Substitutions in a nanobody against a putative Fis-like DNA-binding protein

The starting design was a 112-residue nanobody that lay against a largely helical surface of a putative Fis-like DNA-binding protein from Pseudomonadota, using CDR2, CDR3 and part of its framework.

Target sequence: MNLATPDSERSRATRKERRQAPAPLSQLVRQALDDYFEQLDGAEPSDLYHLVMAQAEQPLLERVMRHTGGNQTRAAALLGISRATLRKKLALYNIE

Starting design: EVQLVESGGGLVQAGGSLRLSCVASGIITDDNALAWYRQPPGNERDWVATIYIRLIRYADSVKGRFTVSRDNAKNTLYLQMNSLEPEDTATYYCWDFNRLIWGQGTLVTVSS

Backbone model:
């Protein structure tokens, strides 16, 4: 903003850019899908719902399980799902 | 740069079987979602099968006849095609969903 103090302003701008919040999850998904559609080069995507949801769900479960040290009861509570549902999904993705 | 190379195509009589391979020049792990597509002569590429960890899905036209599998130690995706029909004639491509790359294709011709 103030060009009269270039070193201080440039440093603050650079640090502000480094400290900006990471991109929202929804934007990361949008970008990935935009890239995906561009690279299909005319091929018709199919079964996209199942693939995209699995690609998001697997890392969600893996990271929450890591966070709880493998405690499925705590993980299920954090995820807002039943333990039975969690176990089924963990088996689908080979997560311990 | 990772490349995908398909092989195993050829001429086969209806009712026969073929096994296609797709070898990646880079490391493939379970994090890679891999797929087979096919392009019949004069037509668009159509989805055939996808494998991601234990999620395995097939197009209705091939379900029960085709089996997709992978061997991560060999960086290879497979397609076992049984009970082949003339309508299965196509160039078969492998696709890495996460790297967004196609293979070059392998031709399968099924004669009646």
């Amino acid at each position: 903003m103030n060009l009269a103090t270039p070193d201080s302003e440039r440093s603050r701008a650079t640090r502000k850019e480094r400290r900006q919040a990471p991109a929202p999850l929804s934007q990361l998904v949008r970008q990935a899908l935009d890239d995906y559609f561009e690279q299909l080069d005319g091929a018709e995507p199919s079964d996209l719902y199942h693939l995209v949801m699995a690609q998001a769900e697997q890392p969600l479960l893996e990271r929450v399980m890591r966070h709880t040290g493998g405690n499925q009861t705590r993980a299920a509570a954090l995820l807002g799902i039943s333990r039975a549902t969690l176990r089924k999904k963990l088996a689908l993705y080979n997560i311990e | 740069e990772v490349q995908l190379v398909e092989s195993g195509g050829g001429l086969v009589q209806a009712g026969g079987s073929l096994r296609l391979s797709c070898v990646a020049s880079g490391i493939i792990t379970d994090d890679n979602a891999l797929a087979w597509y096919r392009q019949p002569p004069g037509n668009e590429r159509d989805w055939v099968a996808t494998i991601y960890i234990r999620l395995i899905r097939y197009a209705d036209s091939v379900k029960g006849r085709f089996t997709v599998s992978r061997d991560n130690a060999k960086n290879t995706l497979y397609l076992q095609m049984n009970s082949l029909e003339p309508e299965d004639t196509a160039t078969y491509y492998c696709w890495d969903f996460n790297r967004l790359i196609w293979g070059q294709g392998t031709l399968v011709t099924v004669s009646s």

Numbering is sequential along each chain and follows no antibody scheme. In CDR2, binder Y52, I53 and R54 covered target A54, Q55, Q58 and A91 to N94. In CDR3, W95, F97 and L100 gathered around target Y36, while framework Y37, R45 and W102 met the target loop at A43. All structures and outcomes here are computed predictions, unverified by measurement. Each step altered the best design so far, called the incumbent.

Step 1 combined D31N in CDR1 with L55A in CDR2. Binder D31 had grazed target Q55, and binder L55 had brushed target H50, A54 and L92. The predicted effect on binding was unfavorable. N31 made no lasting contact, A55 rested on target L92, and binder R54 stopped packing against target N94. Shortening the leucine may have loosened CDR2, though the pair left the cause open.

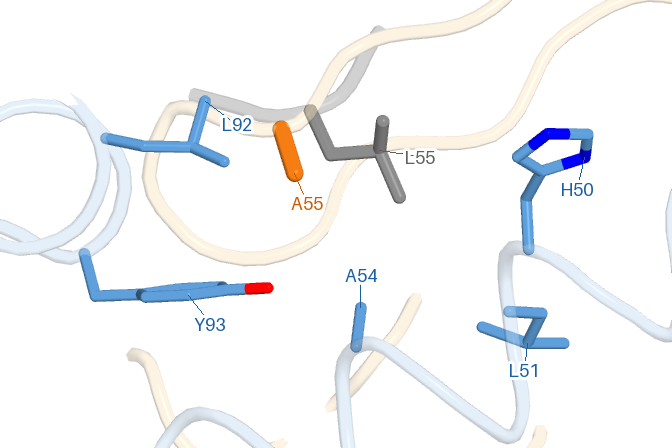
L55A near target H50, A54 and L92, with the old side chain gray, the new one orange and target residues blue. The close-ups each come from a single predicted structure, whose polar contacts are dashed; the discussion ignores those that don't recur across predictions.

Step 2 made I53G and I56K in CDR2. I53 had lain against target Q58 and Y93, whereas I56 had no regular partner. With both substitutions, engagement was expected to be severely impaired. Neither new residue held a contact, and binder R54 lost its hydrogen bond to the target A91 backbone. Removing the isoleucine's packing was a plausible cause.

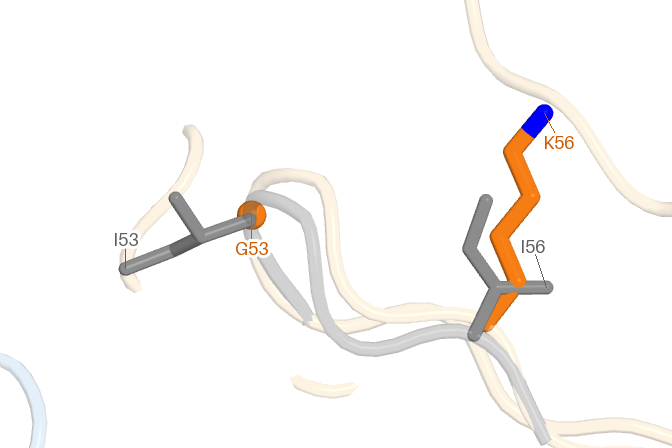
I53G and I56K, with the old binder laid onto the new pose.

Step 3 paired R57L in CDR2 with F97Y in CDR3. R57 had touched target H50 and formed a salt bridge with target D47, and F97 had contacted target Y36, L51 and Q55. The substitutions enhanced predicted affinity, and the variant became the incumbent. L57 stayed against H50, while Y97 kept Y36 and L51 and hydrogen-bonded to D47. Binder A33 and Y37 gained packing against target L51 and P45 respectively, and binder W47 formed a backbone hydrogen bond with target E44, although binder N98 lost its bond to target Q55. The tyrosine hydroxyl may have replaced arginine as a partner for the aspartate, but neither substitution was tested alone.

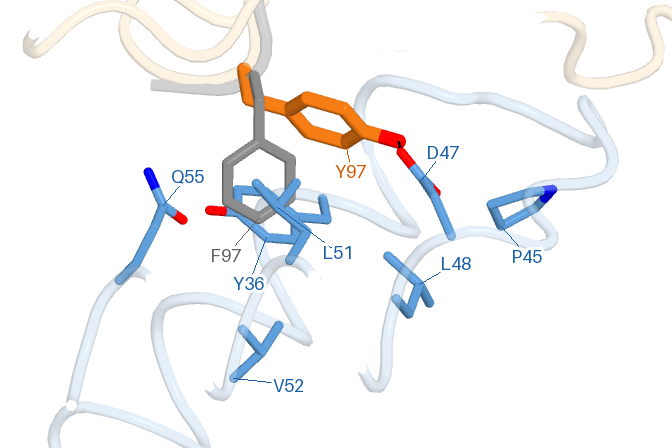
F97Y among target Y36, D47, L51 and Q55.

Step 4 made I53G by itself, at a residue then resting against target Y93. Were the binder to take it on, the modelled result would be a large loss of binding. G53 had no persistent contact, though binder L57 picked up target D47. Glycine offers no side chain and makes a loop more flexible, and either property could have mattered.

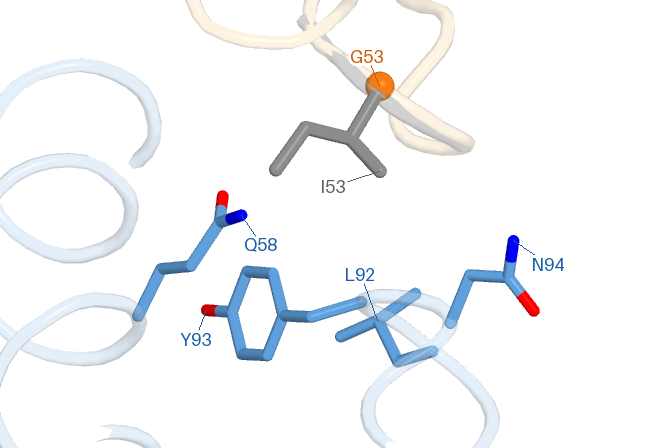
I53G beside target Q58, L92, Y93 and N94.

Step 5 made D31N alone, replacing the CDR1 aspartate that skimmed target Q55. Given this substitution, the variant was expected to surpass the incumbent in binding, and it was carried forward. N31 found no stable partner, so the contacts did not explain the gain. The result cast suspicion on L55A in step 1, although the background had since changed.

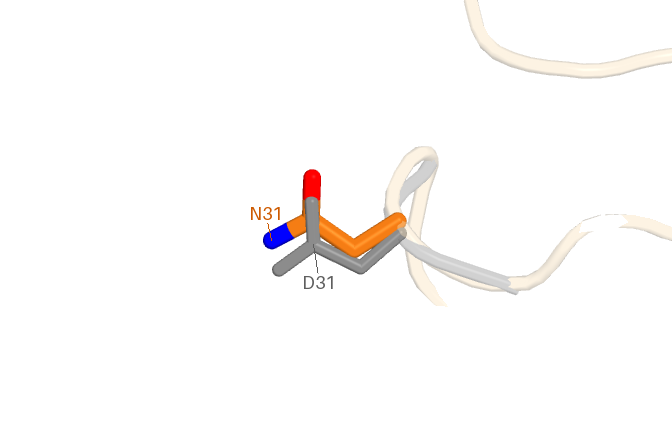
D31N in the binder, with no target residue near enough to draw.

Step 6 made Y52H in CDR2, where the tyrosine had spanned target L51, A54, Q55 and Q58. The computed effect on binding was strongly unfavorable. The variant could not be placed reliably on the target. The smaller, more polar histidine probably could not cover the same stretch of helix.

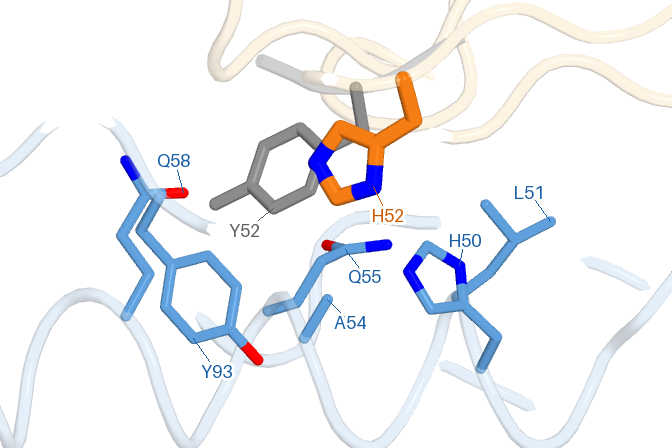
Y52H with target L51, A54, Q55 and Q58.

Step 7 made W95F and Y97H in CDR3. W95 had touched target Q39 and L40, and Y97 had met target Y36 and L51 while hydrogen-bonding to D47. With this pair, engagement was predicted to be greatly impaired. F95 kept both contacts and added target Y36, but H97 lost D47, which binder L57 now touched. Binder A33, Y37 and R45 also lost interactions with target L51, P45 and E44 respectively. Histidine may have been too short to reach the aspartate, though either smaller ring could have unsettled the fit.

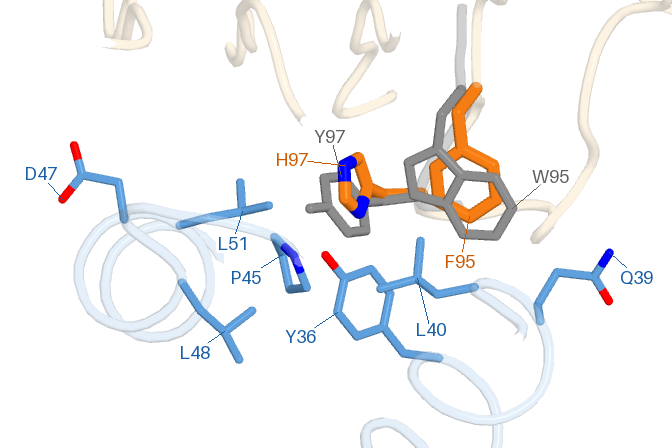
W95F and Y97H near target Y36, Q39, L40, D47 and L51.

Step 8 combined A33Y in CDR1 with R54Y in CDR2. A33 had sat against target L51, while R54 had touched target L92 and hydrogen-bonded to N94 and the A91 backbone. The substitutions sharply reduced predicted affinity. No dependable binding arrangement emerged. Crowding at binder position 33 and loss of the arginine's hydrogen bonds were both possible reasons.

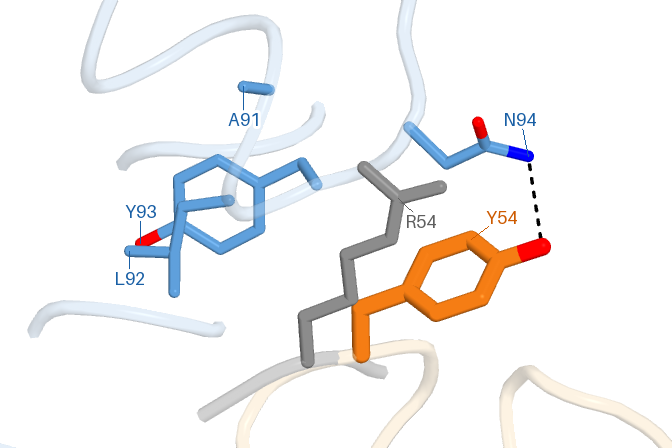
R54Y beside target A91, L92, Y93 and N94.

Step 9 introduced L55D in CDR2 and N98E in CDR3. L55 had lightly touched target H50, L51, A54 and L92, and N98 had just reached target Q55. Adopting both would bring a large predicted loss of binding. The variant's placement was uncertain. Burying charge is costly, so an aspartate beside those mostly nonpolar residues may have hurt, but the glutamate could not be excluded.

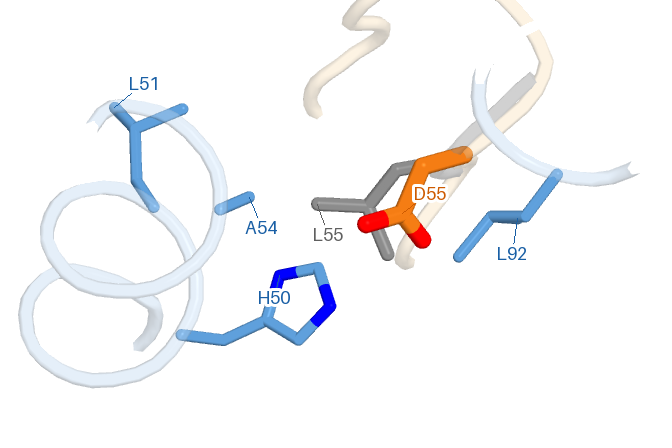
L55D near target H50, L51, A54 and L92.

Step 10 made R54E and L55M in CDR2. R54 had engaged target A91, L92 and N94, with L55 at the edge of target H50, L51, A54 and L92. The variant was expected to fall far short of the incumbent in binding. E54 retained only N94, including a hydrogen bond, while M55 settled against H50, L51 and A54. Unlike arginine, glutamate cannot donate a hydrogen bond to a backbone carbonyl, and that loss may have outweighed the added packing.

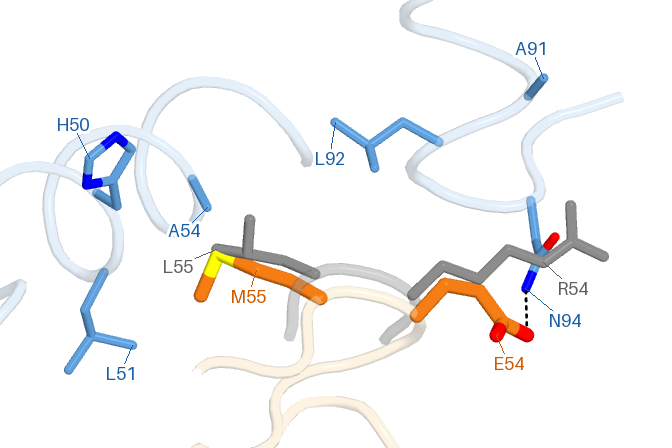
R54E and L55M with target H50, L51, A54, A91, L92 and N94.

Step 11 paired I53D in CDR2 with L100Y in CDR3. I53 had contacted target Q58, Y93 and N94, and L100 had contacted target D35, Y36 and Q39. The modelled effect on binding was highly unfavorable. No trustworthy complex was obtained. Charge at one packing position or extra bulk at the other might have been responsible.

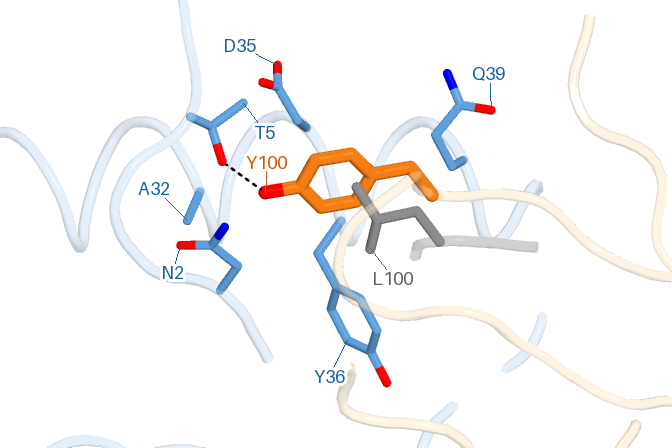
L100Y near target D35, Y36 and Q39.

Step 12 made T50K in CDR2, where the threonine had packed against and hydrogen-bonded to target D47. With lysine there, engagement was expected to be badly impaired. The binder had no well-defined position on the target. Although lysine complements aspartate in charge, it was probably too long for a space that threonine fitted.

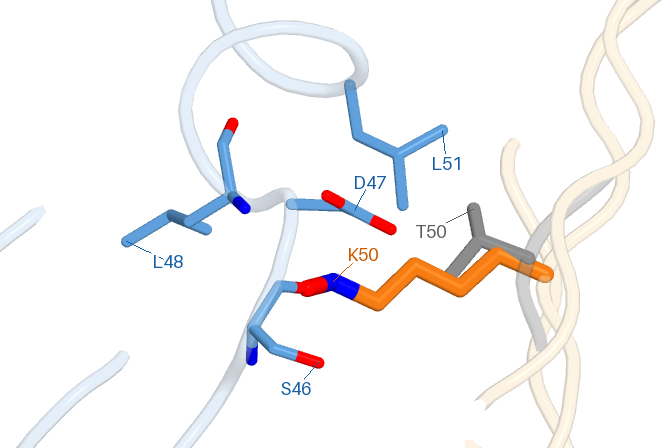
T50K beside target S46, D47, L48 and L51.

Step 13 made L55Q alone, at the CDR2 leucine that brushed target H50, L51, A54 and L92. The substitution greatly reduced computed affinity. The glutamine only grazed target H50, A54, L92 and Y93, and binder R54 lost its packing against L92. Despite its light contacts, leucine apparently supplied a nonpolar shape that helped seat the neighboring arginine.

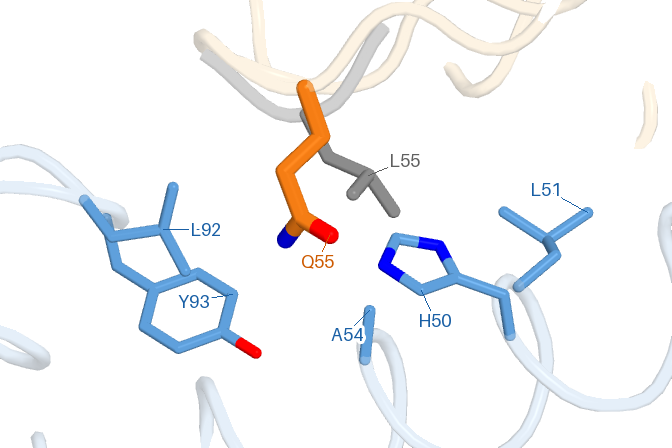
Binder L55Q near target H50, A54, L92 and Y93.

Step 14 made I53Y in CDR2, where isoleucine had lain against target Q58, Y93 and N94. The predicted result was an improvement in binding, and the variant became the incumbent. Y53 packed against Q58 and Y93 and hydrogen-bonded to Q58. Binder Y52 also reached target Y93, while binder L100 left target D35. Tyrosine likely helped by preserving a packing surface while adding a polar interaction.

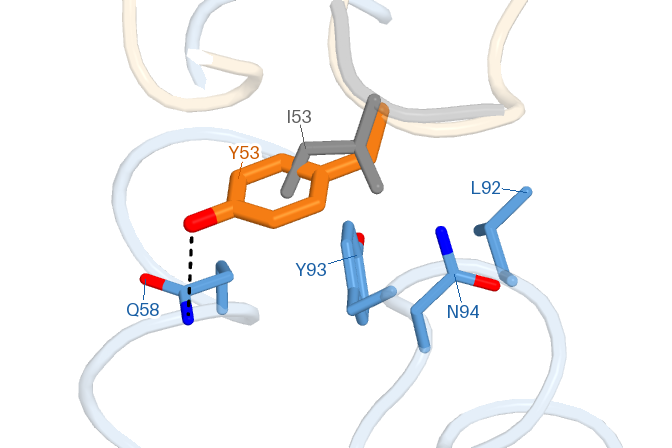
I53Y with target Q58, L92, Y93 and N94.

Step 15 made Y52S, at the CDR2 tyrosine now covering target L51, A54, Q55, Q58 and Y93. Given serine there, the variant was expected to bind far less well than the incumbent. Its orientation on the target was unresolved. A hydroxyl without the ring seemed unable to replace such broad packing.

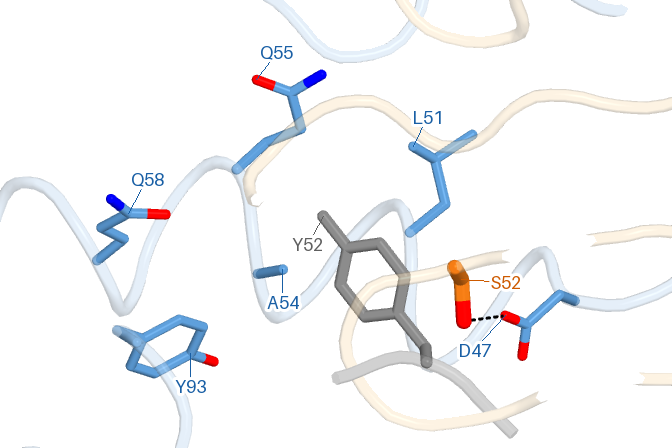
Y52S among target L51, A54, Q55, Q58 and Y93.

Step 16 made Y97P in CDR3. The tyrosine had touched target Y36 and L51 and hydrogen-bonded to target D47. The predicted effect on binding was unfavorable. P97 kept Y36 and L51 but lost D47, and binder A33 parted from L51. Binder W95, N98 and L100 regained interactions with target Y36, Q55 and D35 respectively, which may have partly offset the missing hydrogen bond.

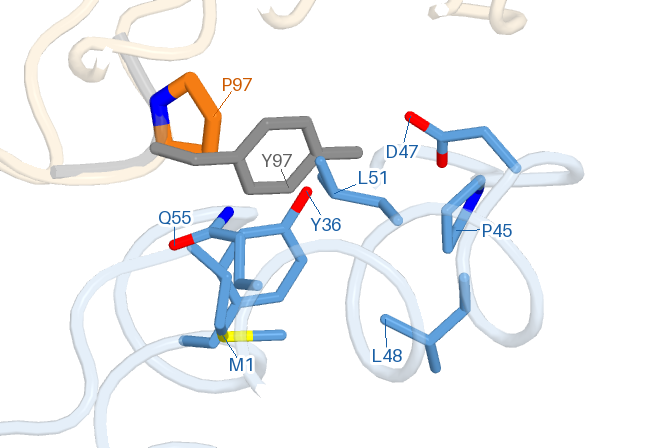
Y97P near target Y36, D47, L51 and Q55.

Step 17 made Y52L, again replacing the ring that lay across target L51, A54, Q55, Q58 and Y93. The substitution steeply reduced modelled affinity. No reliable placement was found. Together with the histidine and serine results, this suggested that the site needed a large aromatic side chain and that hydrophobicity alone was insufficient.

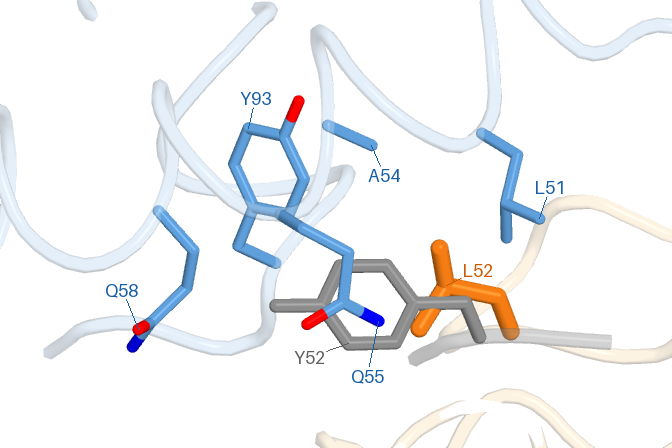
Y52L beside target L51, A54, Q55, Q58 and Y93.

The best design overall came from step 14 and carried D31N, I53Y, R57L and F97Y. It was predicted to bind far better than the starting design, and its interface was modelled with confidence.

Final design: EVQLVESGGGLVQAGGSLRLSCVASGIITDNNALAWYRQPPGNERDWVATIYYRLILYADSVKGRFTVSRDNAKNTLYLQMNSLEPEDTATYYCWDYNRLIWGQGTLVTVSS

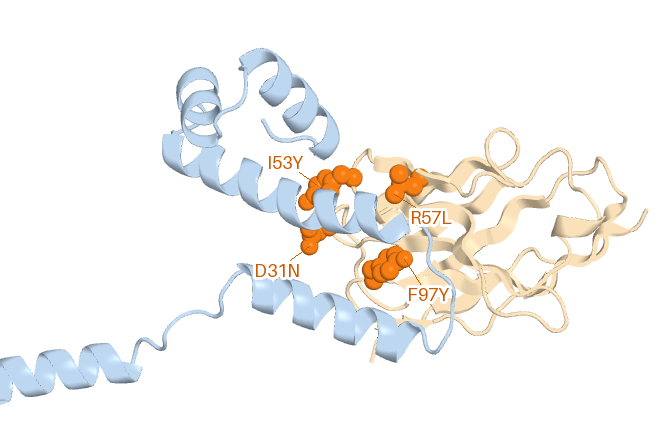
The whole final complex, with the target pale blue, the binder pale orange and the side chains changed by D31N, I53Y, R57L and F97Y as orange spheres.

The predictions favored a binder with tyrosines at positions 52 and 53 to cover the target from L51 to Q58 and at Y93, and with hydroxyls at T50 and Y97 to hydrogen-bond to target D47. The favored design also kept R54 against target L92 and N94, with a nonpolar L55 beside it, while binder W95, L100 and the framework covered target Y36, Q39, L40 and the adjoining loop. Binder N31 was preferred for reasons the contacts left unclear, and L57 was supported only together with Y97. The changes to avoid in the binder were a smaller residue at 52, glycine at 53, lysine at 50, glutamine at 55 and proline at 97. On the weaker evidence of paired substitutions, the predictions also discouraged replacing R54, placing acidic residues at 53 to 55, and shrinking the CDR3 rings.